Student: The target is an RNA-binding protein from Eubacteriales, or possibly one domain of it: MVIYEQGGLVKSLSGHDKNEIFVILREEGEYLYLADGKTRTSDKPKRKNKKHVQIIHVKKEELNQKLVQGLPVTDVEIKTFIRHFKREN

The starting minibinder has 77 residues: QKERSKYIEILAEILDIFIDYAEDLLDLIEKRMDHPGSSGFSKEETKSLKKIYKTLEQFDKFLDEIQDILEEIKKKQ

The two are predicted to dock like this:
Amino acid sequence: MVIYEQGGLVKSLSGHDKNEIFVILREEGEYLYLADGKTRTSDKPKRKNKKHVQIIHVKKEELNQKLVQGLPVTDVEIKTFIRHFKREN
Amino acid sequence: QKERSKYIEILAEILDIFIDYAEDLLDLIEKRMDHPGSSGFSKEETKSLKKIYKTLEQFDKFLDEIQDILEEIKKKQ
Repeated sequence: MVIYEQGGLVKSLSGHDKNEIFVILREEGEYLYLADGKTRTSDKPKRKNKKHVQIIHVKKEELNQKLVQGLPVTDVEIKTFIRHFKREN
Repeated sequence: QKERSKYIEILAEILDIFIDYAEDLLDLIEKRMDHPGSSGFSKEETKSLKKIYKTLEQFDKFLDEIQDILEEIKKKQ
């Protein structure tokens, strides 16, 4: 069973955003709310079906804690996490 | 406000279906064009499939924009 944790990463598998990487802001049934801190800001996330993403097994603990508590996250935090991941992989 | 919210949710559900189908179609076409053993399509057929794929990508983007509008409406509830 795949777990989609807040503050984790996914890669888009289909659509016009294919291969883009996003942070999971929250889960709602079969759908995720996603942000990259760029065109999909934390206050305007993209809604996407889980079947069209691939979980990446990394999670930013600081983002996870904020999101679980309902605290705001910044686009800089999101962009930095994604950039850091891409640099290391 | 409750009846309006219910109507918005129905519209969102229908839109979810459209987006899901559009992205399923994009995935299907891409897998059929992928090598090795892609399809046996002629050069001309492959060119047409690429045009269809590009058109569906634009359609998917338009559906995404509509979804953004619905999500903004939901935020105001």

What is the site like?

Tutor: The target's strands contribute Tyr31, Lys46, Arg47, Lys48 and Asn49. Its loops supply Leu13 through Lys18, plus Arg40, Asp43, Lys44, Lys51 and His52. All structures and outcomes here come from computation, not experiment.

Student: The first edit is D64S, in binder helix 2. Is it predicted to bring stronger binding than the starting design has?

Tutor: Asp64's contacts are unknown, since the starting design cannot be placed reliably. But yes, stronger binding is predicted, and this mutant becomes the current lead. Ser64 hydrogen-bonds to target Arg40 and Lys46. Its small hydroxyl may fit between them better than a carboxylate.

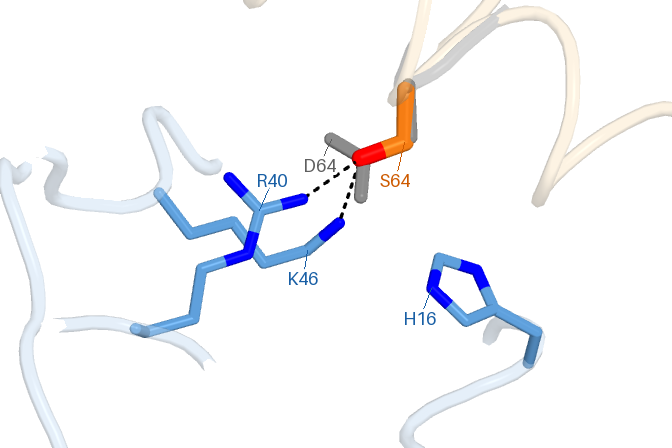
D64S near target His16, Arg40 and Lys46, with the old side chain gray, the new one orange and target residues blue. The close-ups each come from a single predicted structure, whose polar contacts are dashed; the text follows the consensus of the predictions, so the two can differ.

Student: Binder Asp60 rests against target Gly15 and hydrogen-bonds to His16's backbone and side chain. Would I regret ordering D60H?

Tutor: Probably; predicted binding gets far worse, and no reliable pose remains. Histidine's bulkier, mostly neutral ring likely cannot reproduce the carboxylate's hydrogen bonds to that loop.

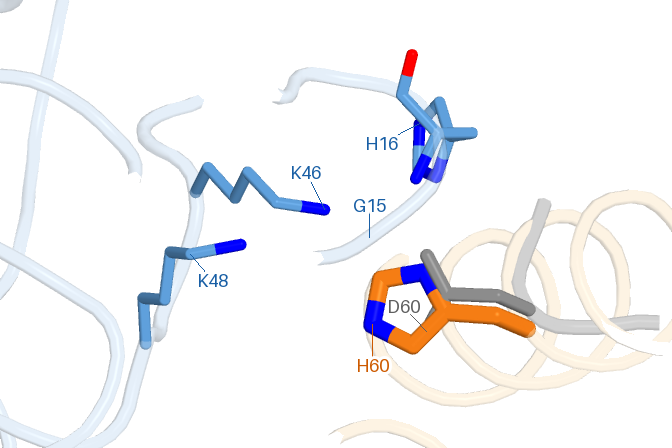
D60H overlaid on the earlier design's pose, with target Gly15, His16, Lys46 and Lys48.

Student: In helix 1, Asp16 touches target Tyr31 and forms a salt bridge with Arg47. Would D16Q be preferred over the current lead?

Tutor: No, the current lead is predicted to bind far better. The mutant has no dependable placement. Glutamine is longer and uncharged, so losing the salt bridge may be costly in this particular sequence.

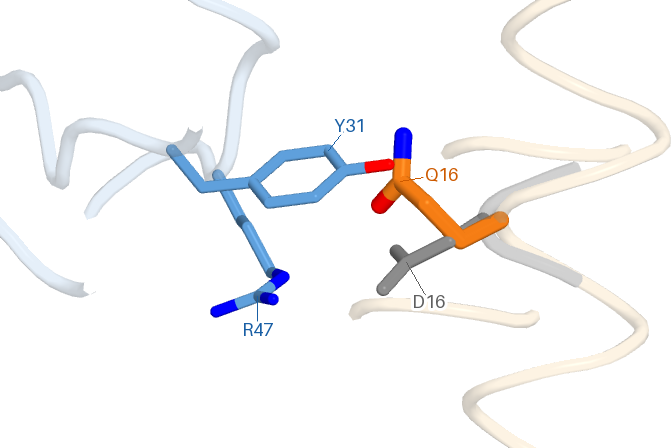
D16Q overlaid on the earlier design's pose, with target Tyr31 and Arg47.

Student: Does I52R+D60H+E72D strengthen predicted binding? Binder Ile52 has no lasting contact, Asp60 holds target Gly15 and His16, and Glu72 grazes target Lys44.

Tutor: No, modelled binding weakens, and the pose is uncertain. D60H is the natural suspect, since it does harm alone.

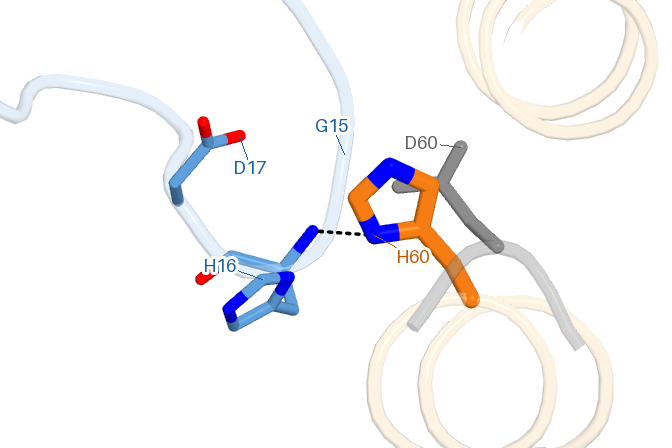
D60H with target Gly15, His16 and Asp17.

Student: Would I regret D16G+D24L+K61I? Besides Asp16, which meets target Tyr31 and Arg47, it replaces Asp24, which pairs with target Lys51 and hydrogen-bonds to His52, and Lys61, which leans on target His16.

Tutor: Probably; expected binding is far worse, with no trustworthy pose. Two acids vanish opposite a basic surface, and glycine may loosen the helix, but the effects cannot be separated.

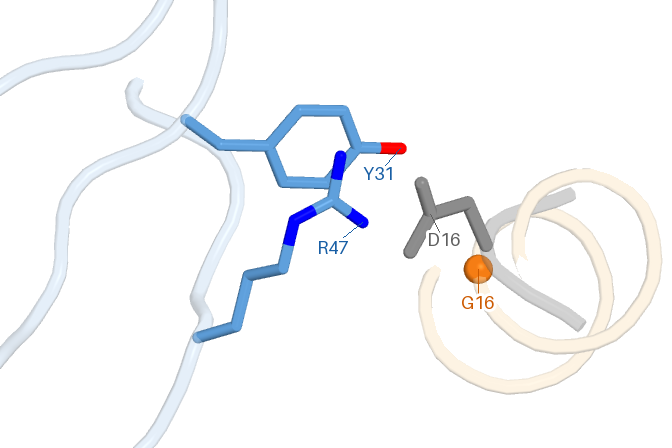
D16G with target Tyr31 and Arg47.

Student: Is D20N+E30R+K74P preferable to the current lead? Asp20 hydrogen-bonds to target Tyr31 and Asn49 and touches Lys51. Glu30 forms a salt bridge with target Lys18, and Lys74 brushes target Tyr33.

Tutor: No, the current lead binds better in the predictions, and the mutant's contacts are unresolved. A neutralized acid, an arginine facing a lysine, or a proline in the helix could each contribute.

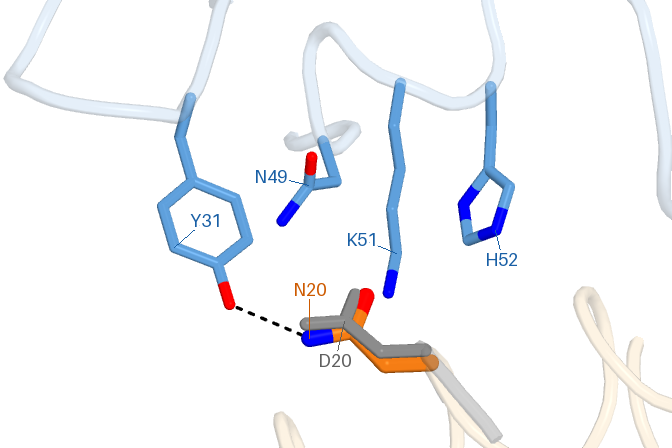
D20N with target Tyr31, Asn49, Lys51 and His52.

Student: Does E23L+Y53W+E71Y bring stronger predicted binding? Glu23 lies against target Ser14 and Gly15, pairs with Lys48 and hydrogen-bonds to His52, though near the like-charged Asp17. Tyr53 skims target Lys18, and Glu71 skims target Tyr33 and Arg47.

Tutor: No, computed binding weakens greatly, leaving no clear pose. Leucine cannot make Glu23's polar bonds, which may matter, although the larger aromatics could also interfere.

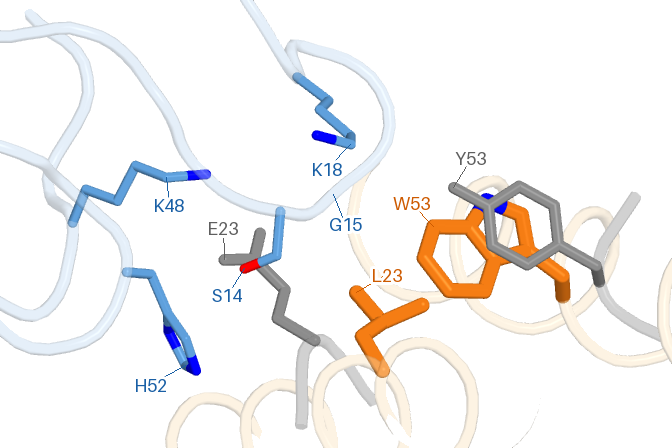
E23L+Y53W overlaid on the earlier design's pose, with target Ser14, Gly15, Lys18, Lys48 and His52.

Student: E23N+L26Y+D27N changes that same Glu23, along with Leu26, which sits on target Gly15, and Asp27, which just reaches target Ser14. Would I regret it?

Tutor: Probably; predicted binding gets worse, and the placement is unreliable. Asn23 may be too short and neutral to hold target Lys48, while Tyr26 might crowd the loop.

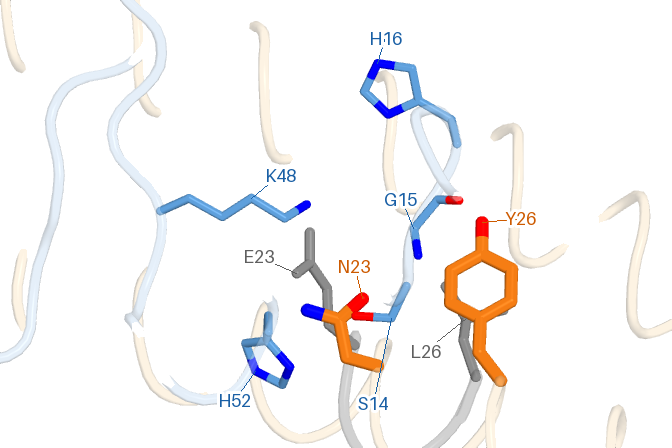
E23N+L26Y with target Ser14, Gly15, His16, Lys48 and His52.

Student: Would K50E+D60H+E65K be preferred? Binder Lys50 and Glu65 have no persistent contacts, while Asp60 grips target Gly15 and His16.

Tutor: No, the current lead is expected to bind far better. As with the earlier His60 mutants, no convincing pose emerges, again suggesting that Asp60's hydrogen bonds matter.

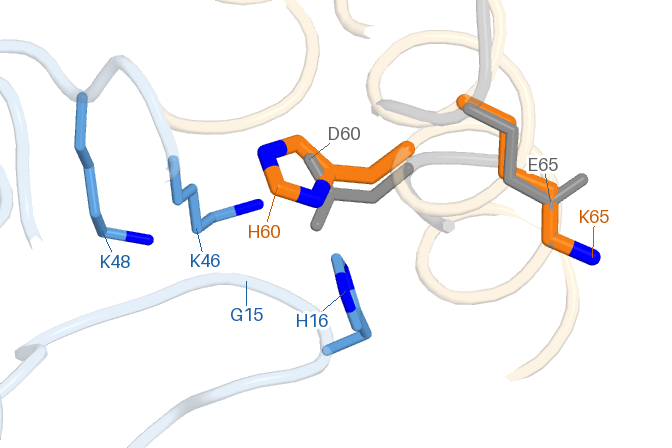
D60H+E65K overlaid on the earlier design's pose, with target Gly15, His16, Lys46 and Lys48.

Student: Does D20S alone strengthen modelled binding? Asp20 contacts target Tyr31, Asn49 and Lys51.

Tutor: No, predicted binding weakens, and Ser20's contacts cannot be assigned. Serine, like asparagine earlier, is polar but neutral, so this position seems to favor a carboxylate.

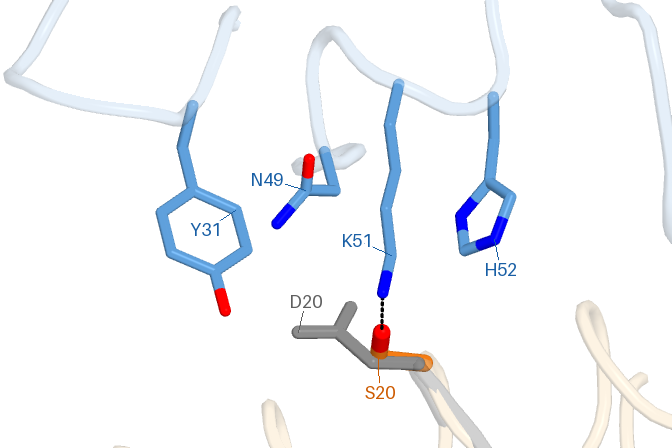
D20S with target Tyr31, Asn49, Lys51 and His52.

Student: Would I regret ordering D16Q+L26Q+E57S? Asp16 meets target Tyr31 and Arg47, Leu26 covers target Gly15, and Glu57 grazes target His16.

Tutor: No, it improves predicted binding, and all three edits join D64S in the current lead. Gln16 stays against target Tyr31 and hydrogen-bonds to Arg47. Gln26 hydrogen-bonds to the backbone of target Gly15, and Ser57 brushes that glycine and His16. Asp20 loses its packing against target Lys51, as does Glu30 against target Lys18.

Glycine leaves its backbone accessible, so Gln26's bond is a plausible gain, though no mutant isolates it. Since D16Q alone does harm, an edit's outcome evidently depends on what accompanies it.

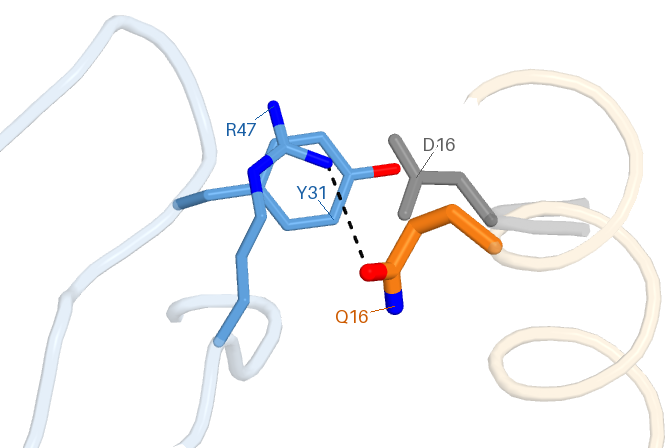
D16Q with target Tyr31 and Arg47.

Student: Asp27 now lightly touches target Leu13, Ser14, Lys51 and His52. Would D27L be preferred over the current lead?

Tutor: Yes, it is predicted to bind better and is carried forward. Leu27 settles against target Leu13, Ser14 and His52, probably helping by covering nonpolar surface. Target His52 also gains contact with binder Asp20 but loses its hydrogen bond to binder Glu23.

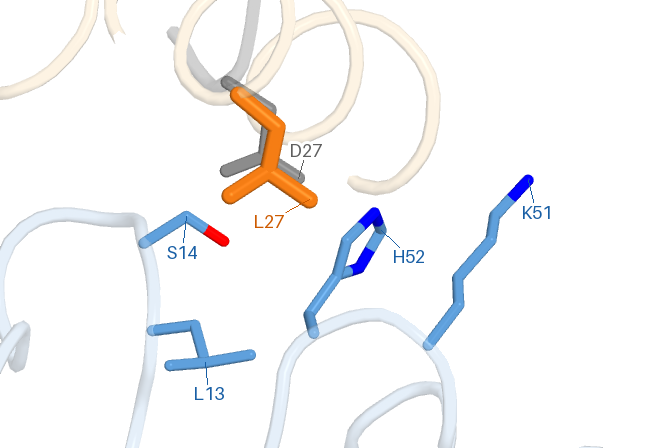
D27L with target Leu13, Ser14, Lys51 and His52.

Student: Does D24E+Y53T+D60L bring stronger computed binding? Asp24 bonds to target Lys51 and His52, Tyr53 now hydrogen-bonds to target Lys18, and Asp60 holds target Gly15 and His16.

Tutor: No, modelled binding weakens sharply. Glu24 keeps target His52 but loses the salt bridge, Thr53 makes no lasting contact, and Leu60 touches target Gly15 without bonding to His16. Binder Asp20, Ser64 and Glu72 also lose interactions with target His52, Lys46 and Lys44, respectively. The lost polar bonds together probably explain the drop.

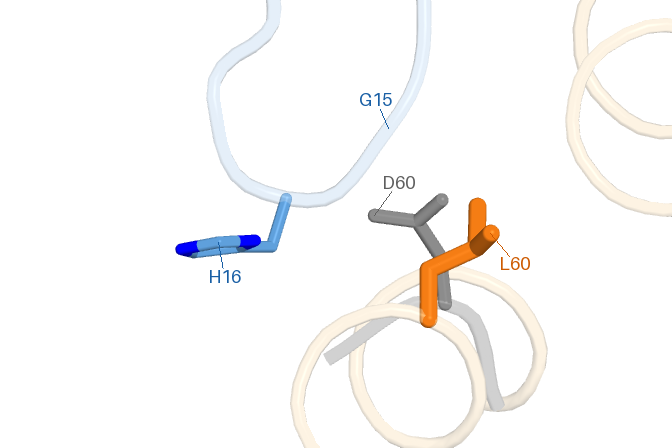
D60L with target Gly15 and His16.

Student: Binder Ser48 has no regular partner on the target. Would I regret S48R?

Tutor: Not really; predicted binding is about the same. Arg48 finds no partner either, which likely explains that, and the current lead stands.

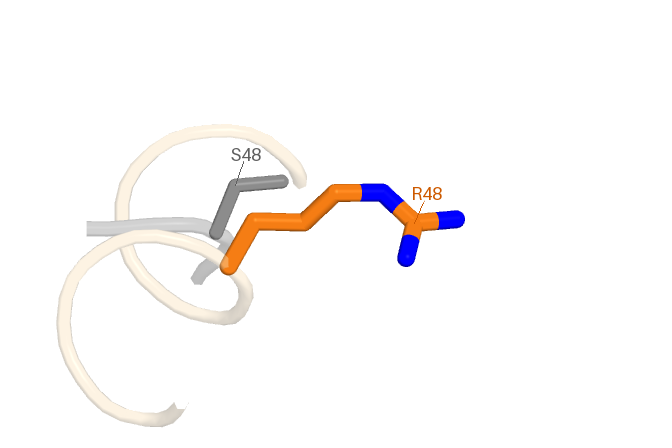
S48R, with no target residue close enough to draw.

Student: Would L15V+I19E+L28P be preferred? Binder Leu15, Ile19 and Leu28 all lack consistent target contacts.

Tutor: Yes, it is expected to bind better and becomes the current lead. Glu19 forms a salt bridge with target Lys46, Val15 and Pro28 stay unengaged, and Leu27 loses its packing against target His52. The new charge pair is the likeliest help, but it is not tested alone. Proline usually strains a helix, and the contacts don't explain why it is tolerated here.

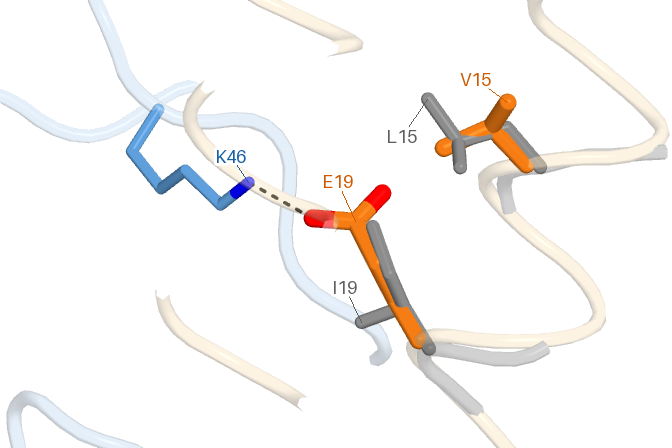
L15V+I19E with target Lys46.

Student: Binder Glu3 doesn't engage the target steadily. Does E3L strengthen predicted binding?

Tutor: No; computed binding roughly matches the current lead's, so the edit is not kept. Leu3 is equally unengaged, presumably because it lies outside the interface.

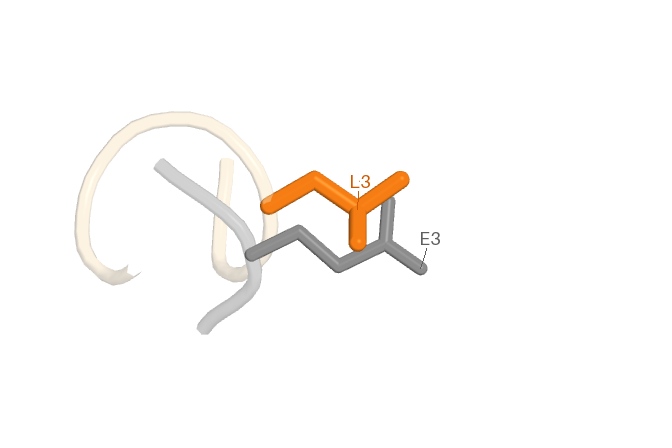
E3L, with no target residue near enough to show.

Student: Which design comes out best overall?

Tutor: The one carrying L15V+D16Q+I19E+L26Q+D27L+L28P+E57S+D64S. It has a confidently modelled interface and is predicted to bind far better than the start. Its sequence is: QKERSKYIEILAEIVQIFEDYAEDLQLPIEKRMDHPGSSGFSKEETKSLKKIYKTLSQFDKFLSEIQDILEEIKKKQ

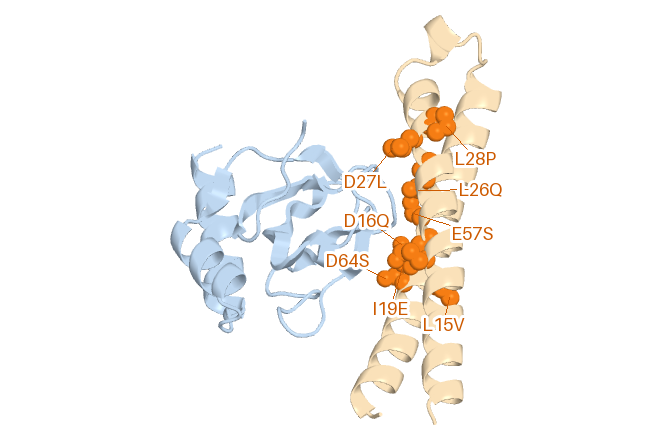
The final complex, with the target pale blue, the binder pale orange and side chains that differ from the start as orange spheres.

Student: So what does this target want from a binder?

Tutor: The predictions favor acids facing its basic side chains. On binder helix 1, Glu13, Glu19, Glu23, Asp24 and Glu30 pair with target Arg47, Lys46, Lys48, Lys51 and Lys18, respectively. On helix 2, Asp68 and Glu72 pair with target Arg40 and Lys44.

They also favor well-placed hydrogen bonds. Single edits support aspartate at binder position 60 for target His16, aspartate at 20 for target Tyr31, and serine at 64 for target Arg40 and Lys46, so an acid is not best beside every basic residue. Binder Gln26 and Lys75 bond to the target's backbone at Gly15 and Asp43, and Tyr53 bonds to target Lys18.

For packing, Gln16 lies against target Tyr31, and Lys61 against target His16. Leucine is favored over aspartate at binder position 27, near target Leu13, although it is not among the final model's main contacts.

The predictions argue against histidine or leucine at 60, against neutralizing 20, and against removing Asp16's charge with no accompanying change. Less directly, they discourage replacing Glu23 or Asp24. Edits away from the interface, as at 3 and 48, are expected to offer little.